Student: The target is a CRM domain-containing protein from the TACK group: MDKKLRKLKEMVQQRSADVIIGKKGVYEGIINEIKRRLEQKGIIKVKLLKSCIAVEGKDRKELAKYIAQLVNAQLLDIRGRTFVLYKPKEKIRSKHRSKENKFFM

The starting nanobody, numbered sequentially like the target, is: QVQLQESGGGLVQPGGSLRLSCAASGFISRIYEMRWYRQAPGEEREFVAFIDLGSGSTNYADSVKGRFTISRDNGKNTLYLQMNSLKPEDTAVYFCVAIDRTAARSWGQGTQVTVSS

Backbone model:
């Protein structure tokens, strides 16, 4: 992890979570919310309530990896029941390439 | 849309066995995980088991480990829950759930399991 990204991760870890997941678990609406915030901010913190862990049948580390895959983001850190997702924003700059957005993963 | 239809519930004595089935139809090609949940009267819905349809990986609630087995029919759209050594506390409505890549969840109507002497 480069020095700039590590510093950004530490700043995000010091603030309140951008998304909190509770007893409804990892449903479509919350995944869409995570995607939207990642598109806006590039890096976010997610918190898992104990009720989320119970209803999903996955531990906190499994859930973090699972959610990272669902939103196609890099998992940078896991601390307790929180984790940090990262998705770079480089593709916003050019209007000529709107057609390729669906193809790049 | 995915449609799920559970079957195989019923009344059984403690120590007995049942096999639940869940037939999936509709847009099933996008489903990557299937689960069983259960709900007893007056209680919150409880996780029972899941299977990842890609890897075949499974997990179980501690209360059912060693007694219940989740599986699927090879190349077919049917999920199973083999329930052995049944106890009165296993009495509940059992629900089948299918999860697609967008995290959308489709639920069956449920099948009643009653374990009573």

All structures and binding effects here are predicted rather than measured.

In the first step, what do the nanobody replacements Tyr32Gly in CDR1 and Arg101Gln in CDR3 do?

Tutor: The calculation has no real preference, so the starting design remains the reference, our best so far. Gly32 gives up tyrosine's packing and hydrogen bond with target Tyr66, while position 101 only grazes target Leu70 either way. Those tyrosine contacts seem dispensable.

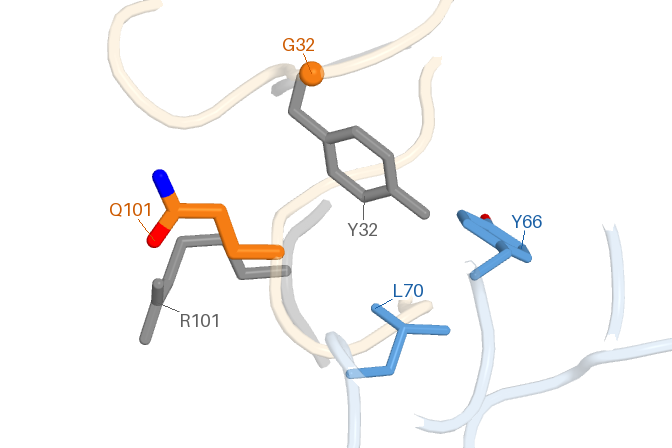
Tyr32Gly and Arg101Gln with target Tyr66 and Leu70, showing old side chains in gray, new ones in orange and target residues in blue. Only one of the repeated predictions is pictured each time, with dashes for its possible hydrogen bonds; the text goes by what most predictions agree on, which may be fewer bonds.

Student: What about Asn59Asp in CDR2 with Ile99Tyr in CDR3?

Tutor: The pair is strongly disfavored, with no reliable binding pose. Asn59 hydrogen-bonds to the backbone of target Gly57, and Ile99 brushes target Tyr66. Aspartate lacks the amide's donor and tyrosine adds bulk; either could be responsible.

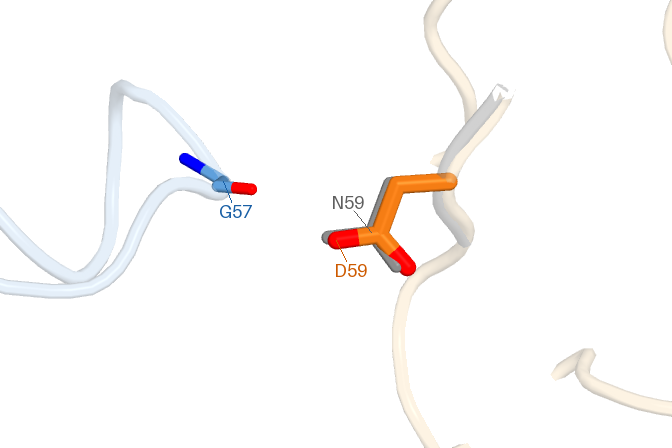
Asn59Asp near target Gly57, overlaid on the reference pose.

Student: And Tyr32Leu with Arg35Glu, both in CDR1?

Tutor: The calculation strongly disfavors them and cannot place the nanobody confidently. Besides removing Tyr32's contacts, they reverse the charge that forms a salt bridge with target Glu56. Repulsion there plausibly outweighs any attraction to nearby target Lys58.

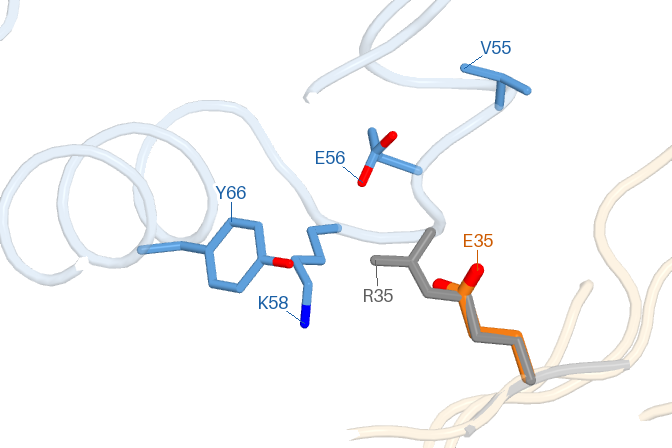
Arg35Glu overlaid on the reference pose, with target Val55, Glu56, Lys58 and Tyr66.

Student: How do Ala104Arg and Arg105Leu fare in CDR3?

Tutor: They are heavily disfavored, leaving the pose uncertain. Ala104 only skims target Glu28, but Arg105 makes a salt bridge with target Glu56 and a hydrogen bond to the target's Val26 backbone. Leucine's side chain can do neither, making it the likelier cause.

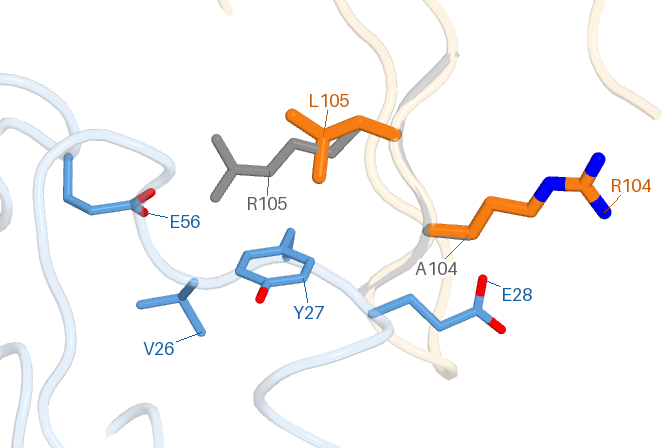
Ala104Arg and Arg105Leu overlaid on the reference pose, with target Val26, Tyr27, Glu28 and Glu56.

Student: Suppose we combine Arg35Asn and Ala104Tyr?

Tutor: That is strongly disfavored, and no dependable pose emerges. Neutral asparagine cannot keep the salt bridge to target Glu56, which may matter most, though the large ring introduced near target Glu28 could contribute.

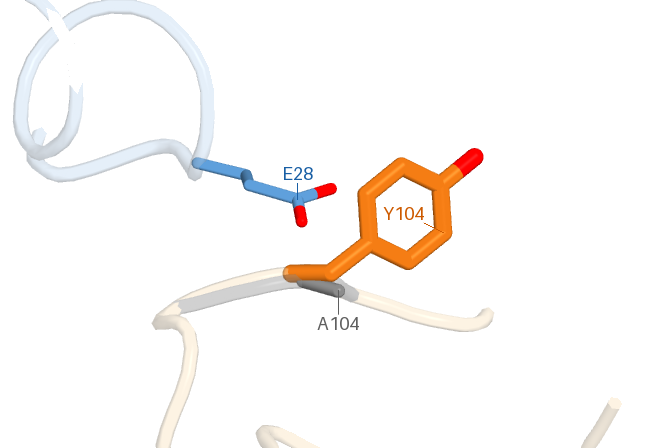
Ala104Tyr near target Glu28, overlaid on the reference pose.

Student: What happens with Tyr32Asp and Asn59Gln?

Tutor: The calculation disfavors them by a wide margin and settles on no convincing pose. Aspartate replaces the ring against target Tyr66 with a charge, while the longer glutamine may misplace the amide that reaches target Gly57. Their effects cannot be separated.

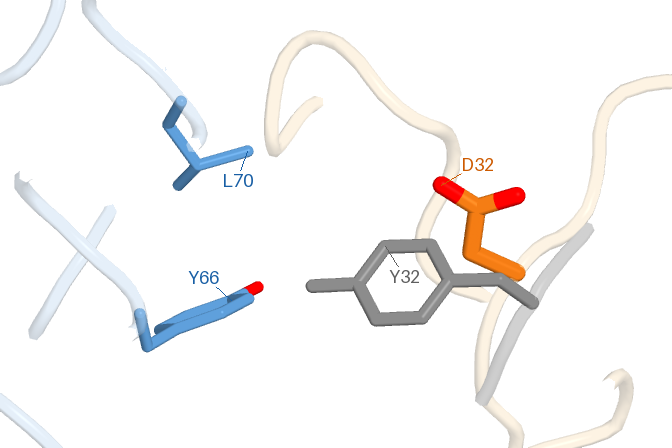
Tyr32Asp with target Tyr66 and Leu70.

Student: And Ala104Leu alone?

Tutor: It is neither favored nor disfavored, so the reference stays. Leucine rests against target Glu28, which alanine hardly reaches, but a hydrophobic group beside an acidic residue apparently adds little.

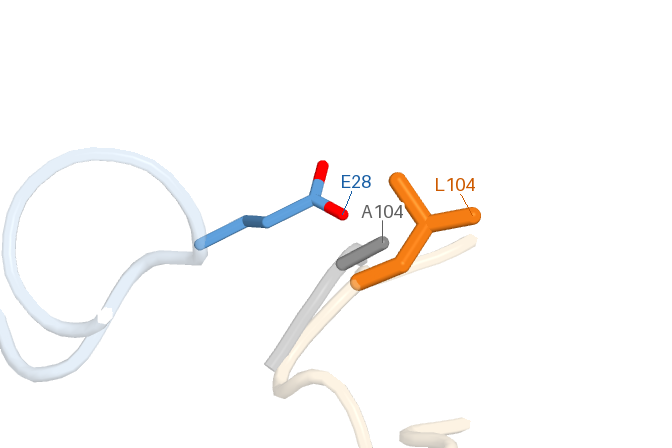
Ala104Leu beside target Glu28.

Student: What about Tyr32Arg with Ser57Gln in CDR2?

Tutor: This pair is favored by the calculation and becomes the reference. Arg32 still lies against target Tyr66, but its hydrogen bond goes to target Gln69 instead. Gln57 hydrogen-bonds to target Glu62, whereas serine has no lasting contact. Longer polar side chains may help by reaching new partners, though neither replacement earns the credit alone.

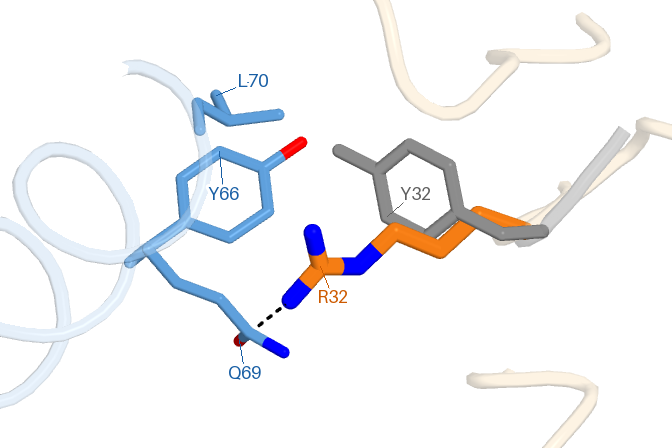
Tyr32Arg with target Tyr66, Gln69 and Leu70.

Student: From there, how do Ile99Val and Arg105Lys do?

Tutor: The calculation favors them, and both carry forward into a new reference. Valine, like isoleucine, just brushes target Tyr66. Lysine keeps the positive charge, the salt bridge to target Glu56 and the bond to the Val26 backbone. Meanwhile, nanobody Ala103 trades packing on target Ile31 for Val26 and Tyr27, so the loop may be better seated.

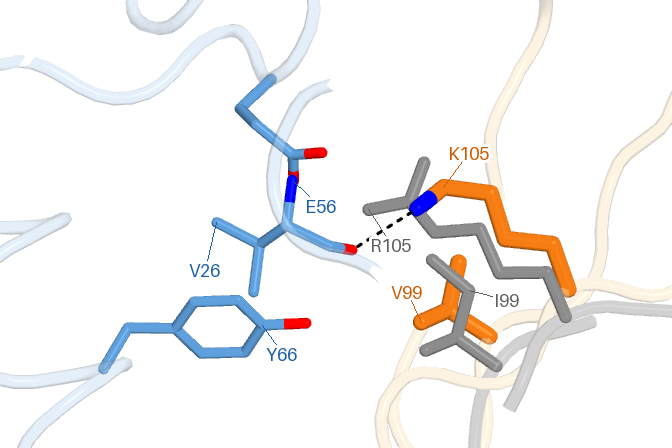
Ile99Val and Arg105Lys with target Val26, Glu56 and Tyr66.

Student: What of Glu33Phe in CDR1 with Phe50Gln in CDR2?

Tutor: Together they are strongly disfavored, without a trustworthy pose. Glu33 forms a salt bridge with target Lys58, and Phe50 covers target Gly57 and Lys58. The lysine would lose both its charge partner and that aromatic cover, a plausible explanation.

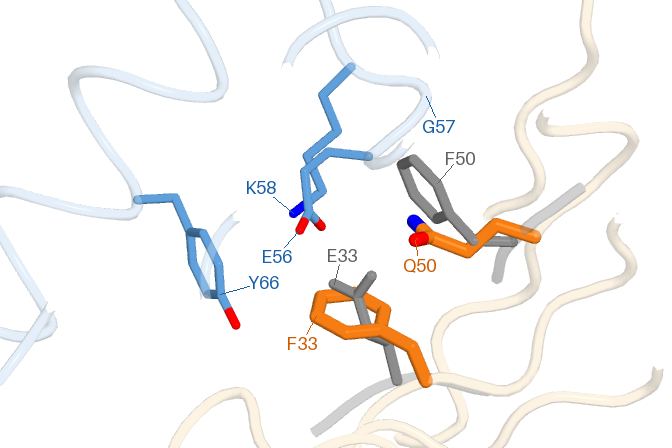
Glu33Phe and Phe50Gln with target Glu56, Gly57, Lys58 and Tyr66.

Student: Does Leu53Ile in CDR2 change anything?

Tutor: The calculation is essentially indifferent, and the reference stands. Neither side chain makes steady contact with the target.

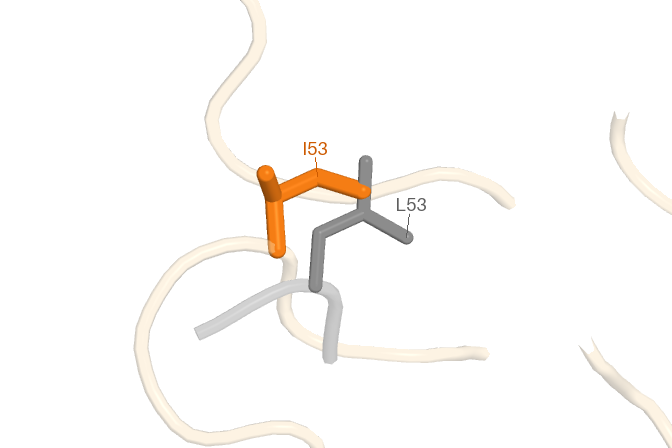
Leu53Ile, with no target residue close enough to draw.

Student: And its neighbor, Asp52Tyr?

Tutor: That replacement is favored and joins the reference. Aspartate has no stable target contact, whereas tyrosine packs against target Lys58 and Tyr66 and hydrogen-bonds to Glu62. Nanobody Gln57 loses its own bond to Glu62, while Glu33 gains one to Tyr66. Tyrosine probably suits this mixed surface by offering both a broad ring and a hydroxyl.

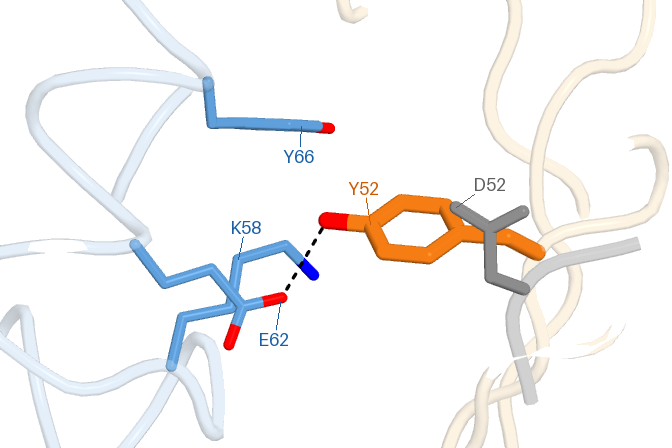
Asp52Tyr with target Lys58, Glu62 and Tyr66.

Student: What does Arg101Asn do?

Tutor: It comes out about level, leaving the reference unchanged. Both residues merely graze target Leu70, so the positive charge seems unnecessary.

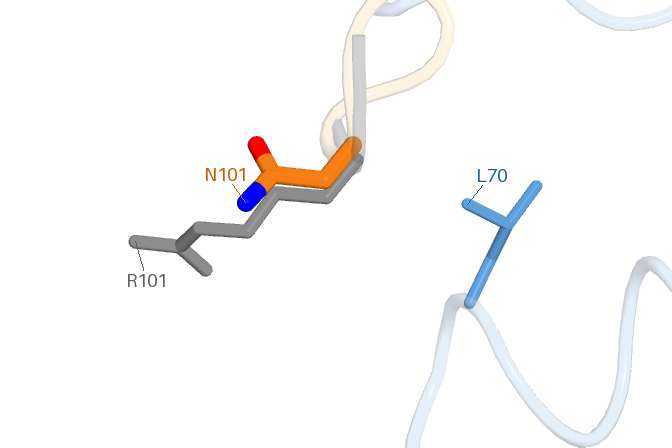
Arg101Asn near target Leu70.

Student: How about Glu33Tyr?

Tutor: It is strongly disfavored by the calculation, which finds no credible pose. Glutamate pairs with target Lys58 and hydrogen-bonds to target Tyr66. This single replacement shows that the position matters, probably because a bulky neutral ring cannot supply the salt bridge, as with phenylalanine earlier.

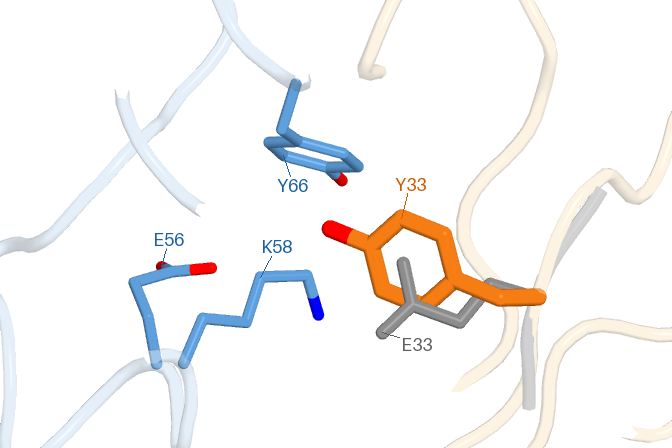
Glu33Tyr overlaid on the reference pose, with target Glu56, Lys58 and Tyr66.

Student: And Asn59Asp paired with Arg101Lys?

Tutor: The calculation disfavors this pair. Asp59 loses the bond to target Gly57's backbone, while Lys101 keeps the faint contact with target Leu70. Since position 101 tolerates asparagine, the lost bond is the likelier cause.

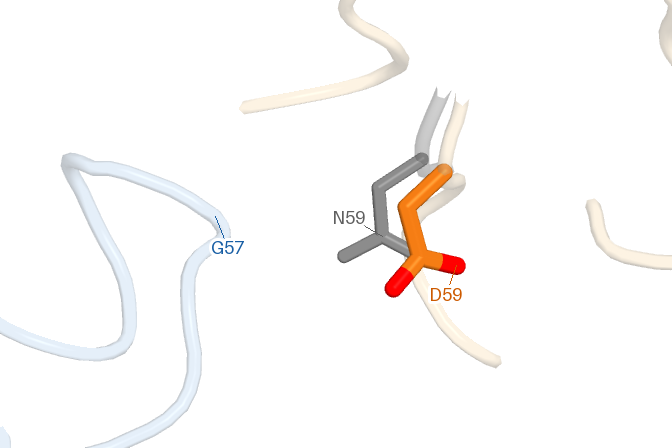
Asn59Asp near target Gly57.

Student: What about Ala104Lys?

Tutor: The calculation leans neither way, so the reference holds. Despite their opposite charges, lysine hardly meets target Glu28, just like alanine. Nanobody Tyr52 swaps packing on target Lys58 for a hydrogen bond, with no clear benefit.

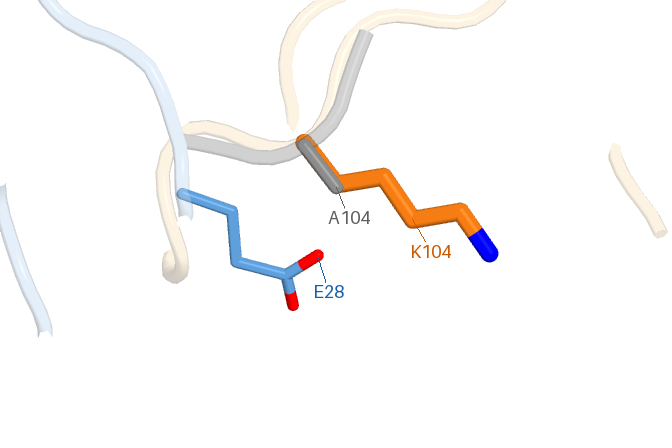
Ala104Lys near target Glu28.

Student: How do Thr102Ile and Ala103Gln in CDR3 fare?

Tutor: They are strongly disfavored. Isoleucine loses threonine's hydrogen bond to target Glu28. Gln103 keeps alanine's packing on target Val26 and Tyr27, reaches Leu70 and Tyr66, and hydrogen-bonds to the latter. However, nanobody Arg35 loses a hydrogen bond to Tyr66, and Lys105 loses its salt bridge to Glu56. The added bulk may displace more valuable interactions.

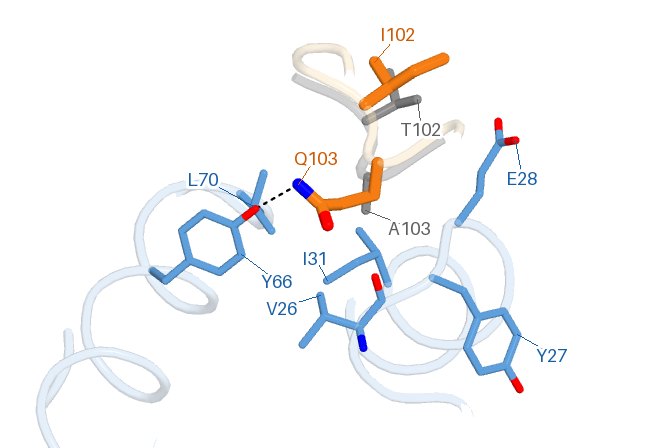
Thr102Ile and Ala103Gln with target Val26, Tyr27, Glu28, Ile31, Tyr66 and Leu70.

Student: Which design is best overall?

Tutor: The one carrying Tyr32Arg, Asp52Tyr, Ser57Gln, Ile99Val and Arg105Lys. The calculation strongly favors it over the start and predicts its interface confidently: QVQLQESGGGLVQPGGSLRLSCAASGFISRIREMRWYRQAPGEEREFVAFIYLGSGQTNYADSVKGRFTISRDNGKNTLYLQMNSLKPEDTAVYFCVAVDRTAAKSWGQGTQVTVSS

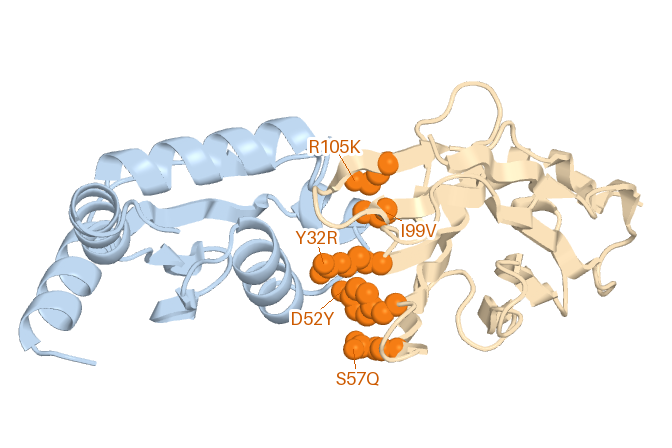
The final complex, with the target pale blue, the nanobody pale orange and changed side chains as orange spheres.

Student: So what does this target want from a binder?

Tutor: The predictions favor complementary charges around the target's Val55 to Lys58 stretch: nanobody Glu33 facing Lys58, with Arg35 and Lys105 facing Glu56. They also favor aromatic cover, especially Tyr52 against target Lys58, Glu62 and Tyr66. Nanobody Phe47 and Phe50 pack along the same stretch, Tyr37 bonds to target Val55's backbone, and Glu44 pairs with target Lys23, though none of these four is tested alone.

The favored designs keep Asn59's amide for target Gly57, Thr102's hydroxyl for target Glu28, and a small Ala103 against target Val26 and Tyr27. Nanobody positions 53, 101 and 104 appear more forgiving.

The predictions argue against an aromatic residue at 33. With less certainty, because the replacements come in pairs, they also argue against removing the positive charge at 35 or 105, putting aspartate at 59, or crowding 102 and 103.